The target is translation initiation factor 1A from Thermoproteaceae: MARLRIINFYRSAYCSAMSEFRLPGEGEILGKVIEMLGDGRFKVICADGQIRVARLPGRLRRRLWLKAGDYVIVALWDFDREKGDIVHKYEKRDVEELKRRGFAEAIEALDSYA

The starting binder is a nanobody, numbered sequentially along its chain: QVQLVESGGGLVQAGGSLRLSCAASGFTFKEIARTWYRQAPGKEREWVAAIFISNGSTHYADSVKGRFTISRDNAKNTVYLQMNSLKPEDTAVYYCNVIAIDAGGSIYEYWGQGTQVTVSA

This is the structural model for those sequences.
């Protein structure tokens, strides 16, 4: 009993620390910002090939500064999956970790090469 | 200057087929994706299908999966939409869309003029 409780405690703390890199989850999709529309709205080309108007929620507007070319996570609206909220912005250095975490095909699709 | 020329629309009976073409020219920059949208009278423009230029991956709206096929002829810089098993619900103006990036990193969106597809019962 005590040994199992100690192991579960350390596993829980270890798992929490390992989950810091944000990935698209259920109902979310990777996209690339293509245009700032104003009033917290952005046009985003998403990894499923759909171009969406996504909103940056008010609580994030002061923390995230987006520009064309930025990779983002779009949380799709349950009742209108042609729209969504931007919930995360990736930095340029995050792209390799995204590829390693299973998003290599999506990144390749959204990239442009010279 | 960038030009998108759509063709292949027309009148067809339900169950029939059409092939739409979107020829692009005048690009001085890189294309990310080419997409088909459609708009029926009184309705919002609806996404239909897309092809990513970098890796050739294709994506479809659920309403057209298994019936429509998007493809690209790189030599002609032309994207096709093969539409099979057409239904009256597919009646719409079909628009070609291009997302591209210039040398300075600016991203541009271009639309074609549209081509009418009418599917009779």

Every structure and binding outcome here is a prediction, with no measurement behind it.

The first step makes I32L/F52G/I101V/E109F in the parent sequence, meaning the best binder so far. Binder Ile32 rests on target Leu110, and binder Phe52 covers target Ile45, Ala47, Gly49, Ala109 and Leu110. Binder Ile101 grazes target Ser112, while binder Glu109 forms a salt bridge with target Lys43 close to target Glu35. Do these edits improve predicted binding, or are they a liability?

They are a severe liability, and no reliable pose emerges. Removing the broadly contacting ring is one plausible cause, but the four effects cannot be separated.

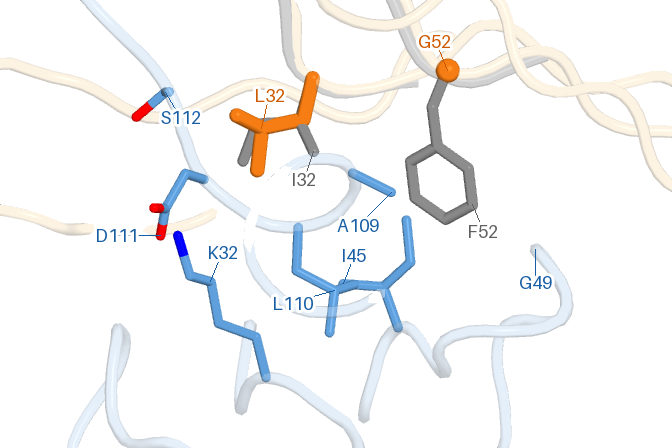
F52G and I32L overlaid on the parent pose near target Ile45, Ala109 and Leu110, with old side chains gray, new ones orange and target residues blue. In every panel, a dashed line is a polar contact in that particular model; the text follows the consensus of the predictions, so the two can differ.

Does I32L alone, at the binder's CDR1 contact with target Leu110, tend to improve or spoil modelled binding?

It spoils it badly, leaving the binder without a dependable placement. Leucine is just as large and about as hydrophobic as isoleucine but branches farther from the backbone, so shape probably matters here.

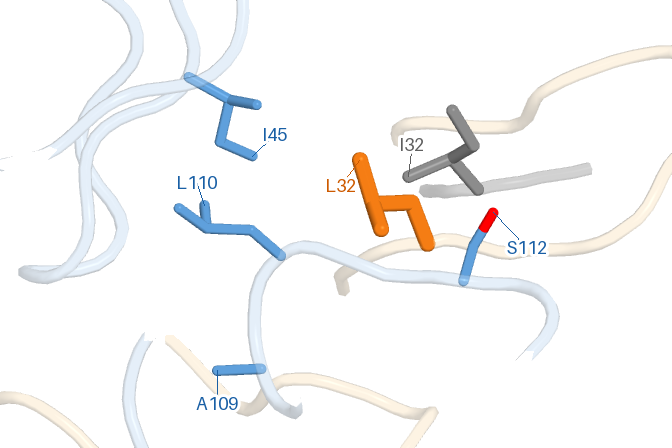
I32L beside target Ile45, Ala109, Leu110 and Ser112.

What happens to predicted affinity with I32L/I101V/G105R/I107V? Binder Ile32 meets target Leu110, binder Ile101 brushes target Ser112, binder Gly105 has no steady partner, and binder Ile107 lies against target Ile34 and Ala68.

Predicted affinity falls steeply, and the pose is uncertain. I32L does comparable harm alone, so little can be inferred about its companions.

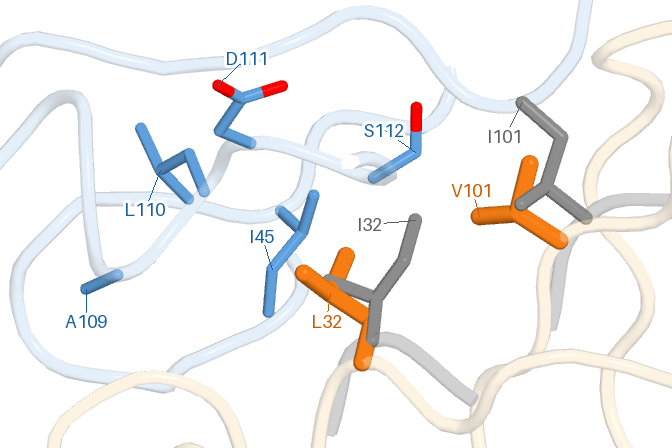
I32L and I101V near target Ile45, Leu110 and Ser112.

Binder Ser57, in CDR2, only just reaches target Glu105 and Ala109. Does S57E improve computed binding, or is it a liability?

It's a major liability, with no convincing complex. A likely reason is repulsion between the added carboxylate and target Glu105.

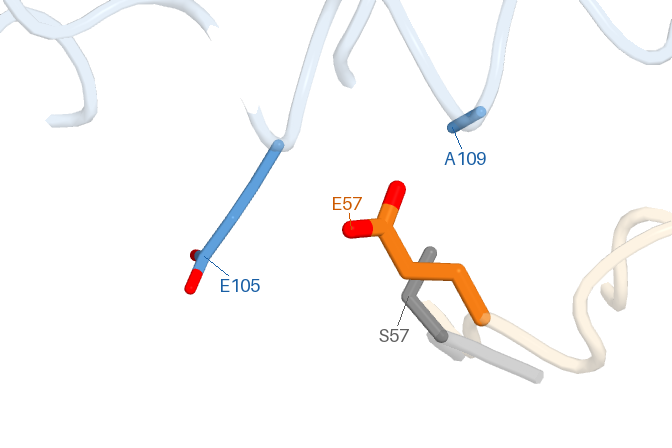
S57E beside target Glu105 and Ala109.

Binder Ser54, also in CDR2, hydrogen-bonds to the backbone of target Glu108 and Ala109. Would S54H be expected to improve or spoil binding?

It is expected to spoil it greatly, and the binder finds no clear pose. An imidazole ring may be too bulky for a position so close to the target helix.

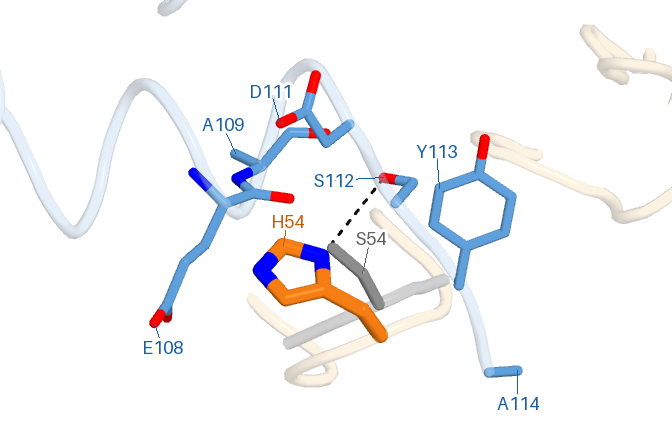
S54H beside target Glu108, Ala109, Ser112 and Tyr113.

What happens to modelled affinity with I32Y/F52G/H59N/N97W? Binder Ile32 and Phe52 share the target patch around Leu110, binder His59 leans on target Asp48, and binder Asn97 skims target Ile51.

Modelled affinity drops sharply, and no trustworthy pose remains. Enlarging one hydrophobic contact while deleting its neighbour could ruin the fit, although no edit is isolated.

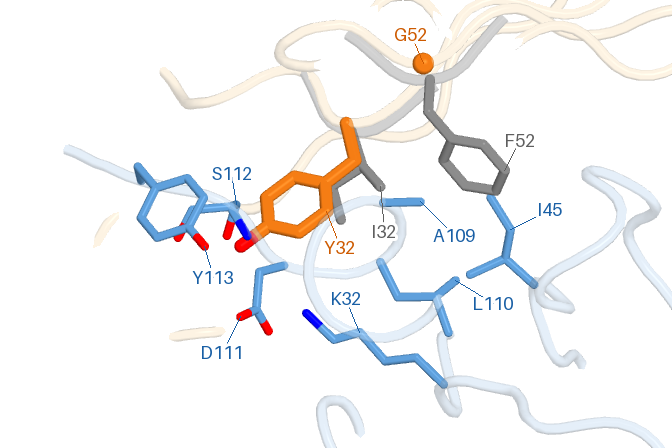
F52G and I32Y overlaid on the parent pose near target Ile45, Ala109 and Leu110.

Binder Ile99, in CDR3, sits against Ile34 and Ile51 on the target's strands. Is I99L an improvement or a liability for predicted binding?

It's a liability, though a milder one than the preceding edits, and the placement becomes unreliable. With size and polarity nearly unchanged, isoleucine's branching presumably suits this surface better.

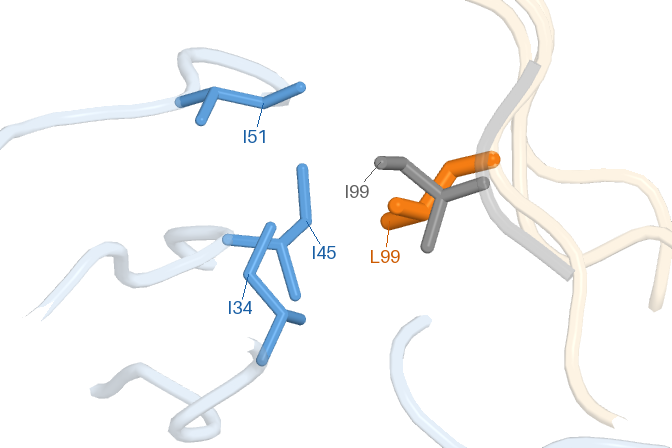
I99L among target Ile34, Ile45 and Ile51.

Does A50Y/S57R/I101K/I107L tend to improve or spoil computed binding? Binder Ala50 touches target Gly49, and binder Ile107 touches target Ile34 and Ala68. Binder Ser57 grazes target Glu105 and Ala109, as binder Ile101 does target Ser112.

It spoils computed binding severely, yielding no credible complex. Tyrosine might crowd target Gly49, but any of the four edits could contribute.

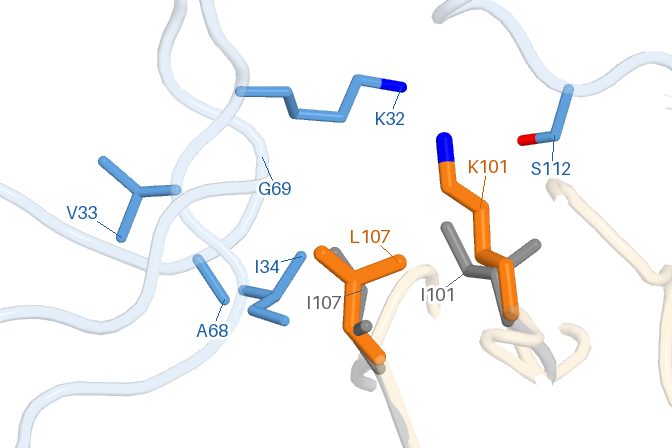
I107L and I101K overlaid on the parent pose near target Ile34, Ala68 and Ser112.

What happens to predicted affinity with R34M/F52W/I101S/I107V? Binder Arg34 has no stable contact, and binder Phe52 covers the target patch around Ile45 and Leu110. Binder Ile101 brushes target Ser112, and binder Ile107 meets target Ile34 and Ala68.

Predicted affinity holds about steady, so the parent sequence stays. Binder Trp52 keeps the old ring's contacts and adds a hydrogen bond to the backbone of target Ala47. Binder Ser101 and Val107 reach target Tyr113, the valine retaining target Ile34, while binder Met34 has no regular partner.

The pose also shifts. Binder Lys30 bonds to the backbone of target Ser112, and binder Ile32 and Trp47 gain target Tyr113 and Asp48 respectively, but binder Trp47 and Ala50 lose target Gly49. Gains and losses may cancel.

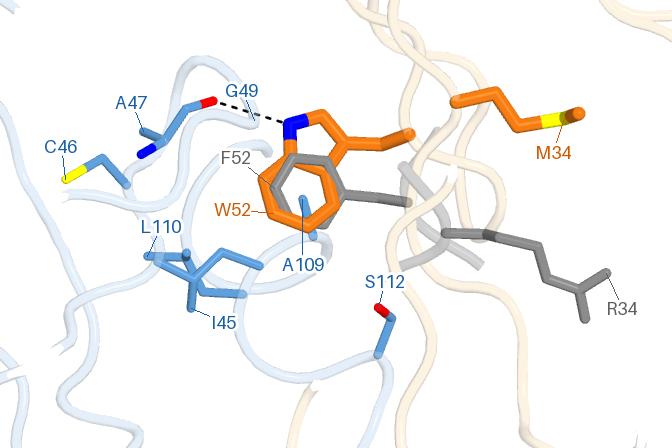
F52W and R34M with target Ile45, Ala47, Gly49 and Leu110.

Does I107T, at the binder's CDR3 contact with target Ile34 and Ala68, improve modelled binding, or is it a liability?

It's a serious liability, leaving no well-defined pose. Similarly sized valine is tolerated in the previous step, albeit with other edits, which suggests that threonine's hydroxyl is unsuited to this nonpolar spot.

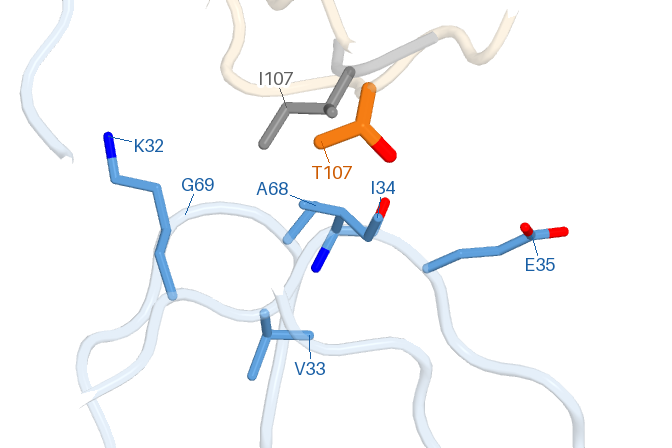
I107T overlaid on the parent pose near target Ile34 and Ala68.

Would F52I/S54L/N55F/I107T be expected to improve or spoil binding? Binder Phe52 covers the target patch around Ile45, binder Ser54 and Asn55 engage target Glu108 and Ala109, and binder Ile107 meets target Ile34 and Ala68.

It is expected to spoil it badly, and the pose is unresolved. I107T could account for this by itself, so the CDR2 edits cannot be judged.

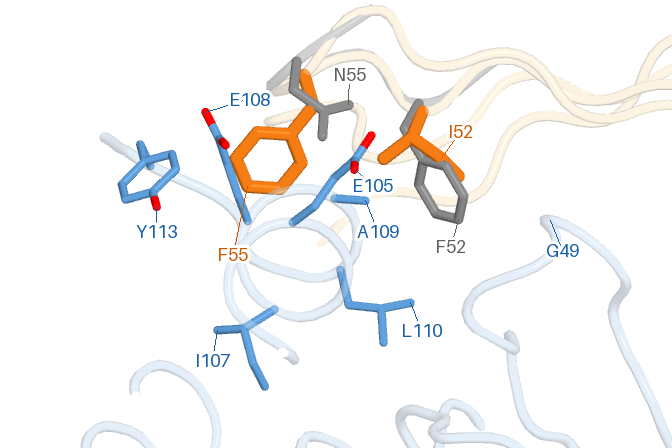
F52I and N55F overlaid on the parent pose near target Gly49, Glu108 and Ala109.

What happens to computed affinity with S57G/N97Q/I101P/E109R? Binder Ser57 lightly touches target Glu105 and Ala109, and binder Asn97 and Ile101 graze target Ile51 and Ser112 respectively. Binder Glu109 pairs with target Lys43 near target Glu35.

Computed affinity falls a long way, with no reliable placement. Arginine might repel target Lys43, or proline might distort CDR3, but neither is tested alone.

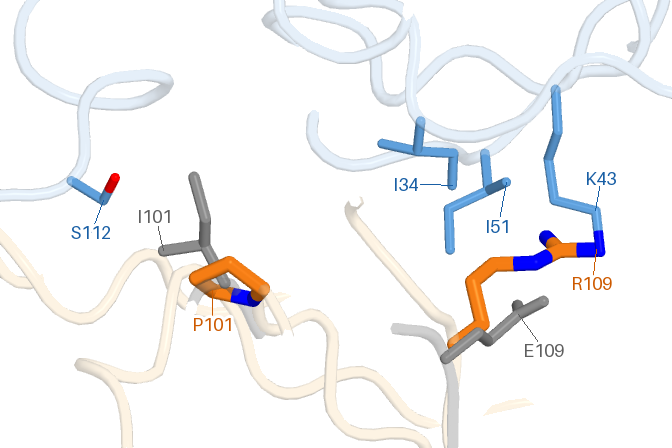
E109R and I101P overlaid on the parent pose near target Lys43, Ile51 and Ser112.

S54E replaces the binder serine bonded to the backbone of target Glu108 and Ala109. Does it improve predicted binding, or is it a liability?

It's a large liability, and no convincing pose forms. Like histidine, glutamate may need too much room, and its charge could also repel target Glu108.

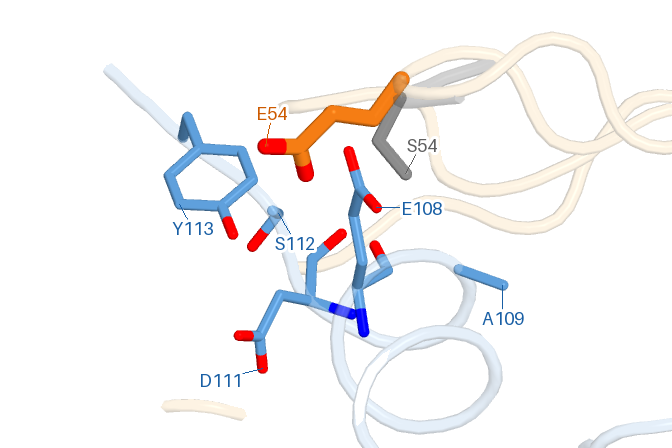
S54E overlaid on the parent pose near target Glu108, Ala109 and Asp111.

Does F52L/S54N/S57K/N97S tend to improve or spoil modelled binding? Binder Phe52 spans the target patch around Ile45, and binder Ser54 bonds to the target helix backbone. Binder Ser57 skims target Glu105 and Ala109, and binder Asn97 skims target Ile51.

It spoils modelled binding heavily, leaving the arrangement uncertain. Losing the aromatic ring or crowding binder position 54 are possible causes that this step cannot distinguish.

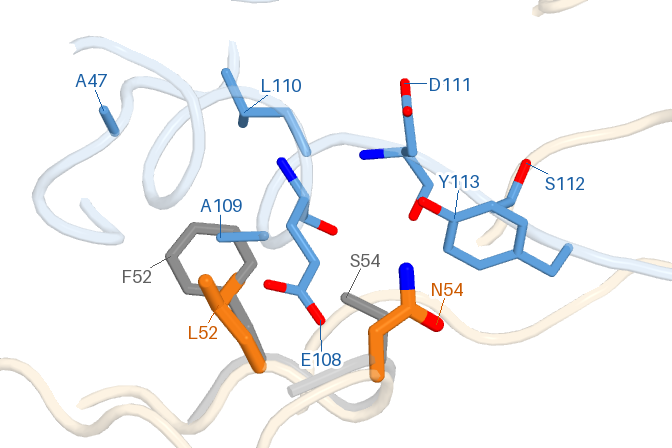
F52L and S54N overlaid on the parent pose near target Ala47, Glu108 and Leu110.

What happens to predicted affinity when I101V alone shortens the binder's CDR3 residue that grazes target Ser112?

Predicted affinity rises, and I101V enters the parent sequence. Binder Val101 now rests properly against target Ser112, perhaps because the shorter side chain settles more easily. In the earlier combinations containing it, any benefit is apparently masked by edits such as I32L.

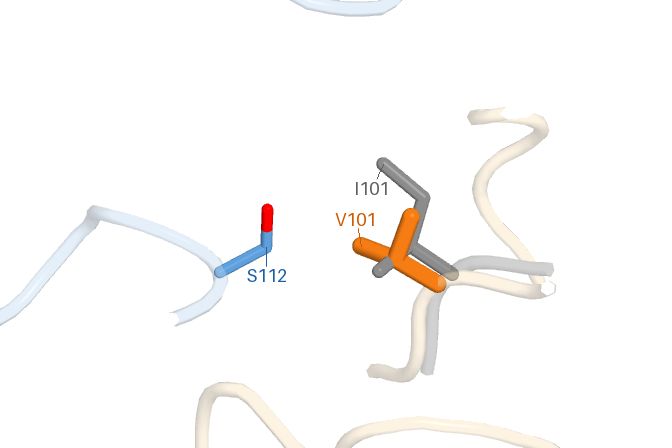
I101V beside target Ser112.

Does E31I/F52W/S54V/E109Q improve computed binding, or is it a liability? In the new parent sequence, binder Glu31 brushes target Tyr113, binder Phe52 covers its usual patch, and binder Ser54 bonds to the backbone of target Glu108. Binder Glu109 still pairs with target Lys43 near target Glu35.

It improves computed binding greatly, and all four edits are carried forward. Binder Trp52 keeps the patch and hydrogen-bonds to the backbone of target Ala47, as an indole NH can and a phenyl ring cannot. Binder Val54 trades a hydrogen bond for packing against target Glu108 and Ser112. Binder Gln109 gives up the salt bridge and lies against target Ile51, while binder Ile31 has no steady partner.

Elsewhere, binder Lys30 gains a bond to the backbone of target Ser112, binder Ile32 moves from target Leu110 to Tyr113, and binder Trp47 exchanges target Gly49 for Asp48. The new hydrogen bonds, compact packing and relief from repulsion by target Glu35 may all help, but no single edit can take the credit.

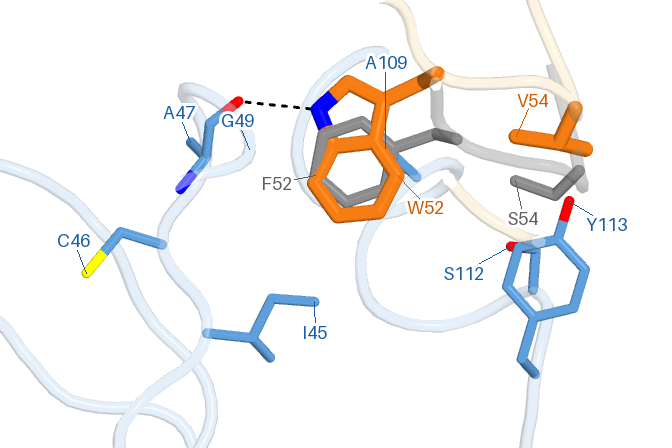
F52W and S54V with target Ile45, Ala47, Ala109 and Ser112.

Binder Trp52 now contacts target Ile45, Ala47, Gly49, Ala109 and Leu110, with a backbone hydrogen bond to that same Ala47. Would W52S be expected to improve or spoil binding?

It is expected to spoil it drastically, and no dependable pose survives. Serine is probably far too small to bridge the target's strands and helix as an aromatic ring does.

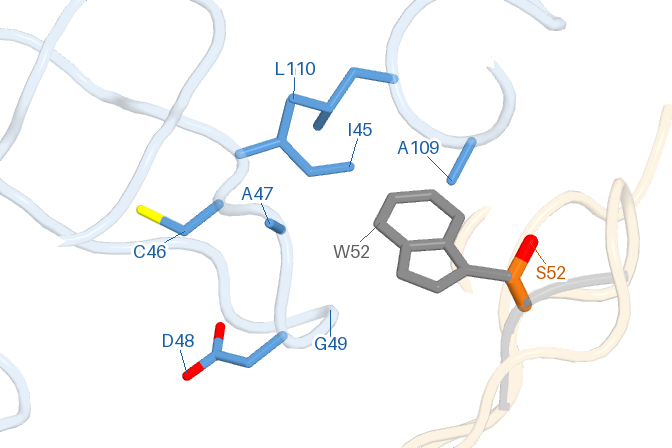
W52S overlaid on the parent pose near target Ile45, Ala47, Gly49 and Leu110.

What happens to modelled affinity with I31K/T35D/V54I/S57R? Binder Ile31 lacks a stable contact, and binder Thr35 just reaches target Gly49. Binder Val54 presses against target Glu108 and Ser112, and binder Ser57 against target Glu105.

Modelled affinity plunges, and the complex is poorly defined. Larger side chains might crowd the target helix despite arginine's complementary charge, or aspartate might be costly to bury, but the cause remains open.

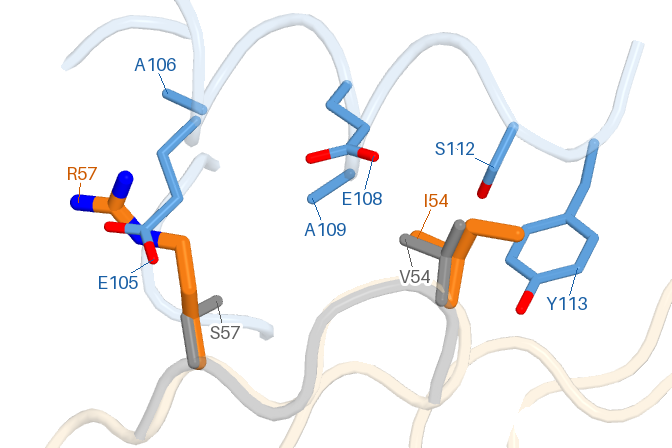
V54I and S57R overlaid on the parent pose near target Glu105, Glu108 and Ser112.

Binder Ala33, in CDR1, makes no consistent contact with the target. Does A33V improve predicted binding, or is it a liability?

It improves predicted binding and is kept. Binder Val33 reaches target Gly49, although binder Ile32 loses target Tyr113. The added methyl groups probably fill space over the glycine, which has no side chain of its own.

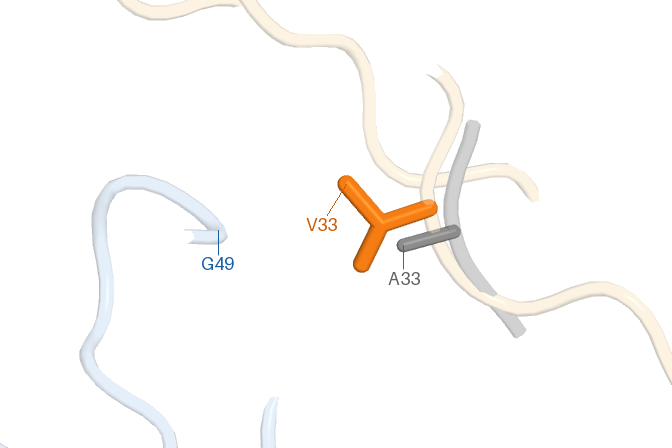
A33V beside target Gly49.

The best design overall carries E31I/A33V/F52W/S54V/I101V/E109Q and is predicted to bind far better than the starting nanobody, with a well-defined interface: QVQLVESGGGLVQAGGSLRLSCAASGFTFKIIVRTWYRQAPGKEREWVAAIWIVNGSTHYADSVKGRFTISRDNAKNTVYLQMNSLKPEDTAVYYCNVIAVDAGGSIYQYWGQGTQVTVSA

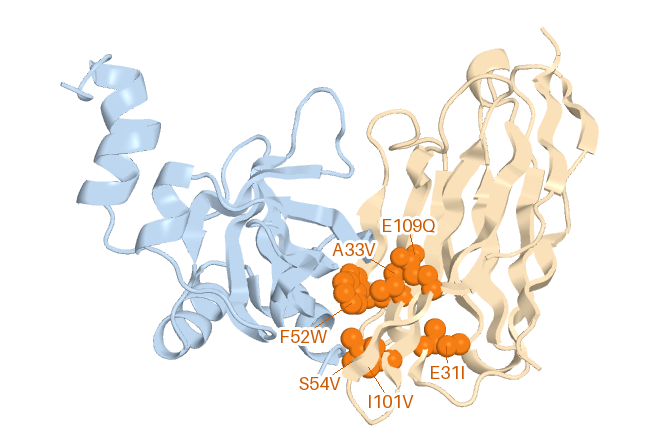
The whole final complex, with the target pale blue, the binder pale orange and side chains that differ from the start as orange spheres.

The predictions favor a large aromatic side chain at binder position 52, spanning target Ile45, Ala47, Gly49, Ala109 and Leu110, with tryptophan also offering a hydrogen bond to the backbone. Around it they favor beta-branched hydrophobic residues. Binder Val33 covers target Gly49, binder Ile32 and Val101 meet target Ser112 and Tyr113 respectively, and binder Ile99 and Ile107 together cover target Ile51 and Ile34. Compact valine at binder position 54 and neutral glutamine at 109 also fit, though their support, like tryptophan's, comes from combined edits.

Other contacts complete the modelled interface. Binder Lys30, Asn55 and His59 hydrogen-bond to the target backbone at Ser112, Glu105 and Ala47 respectively. Small binder Ser57 rests on target Glu105, and the binder's framework Trp47 lies over target Asp48 and Gln50.

In the binder, the predictions argue against a small residue at 52, histidine or glutamate at 54, a negative charge at 57 and polar threonine at 107. Even leucine for isoleucine is disfavored at 32 and 99, so this target appears to need the matching side-chain shape as well as hydrophobicity.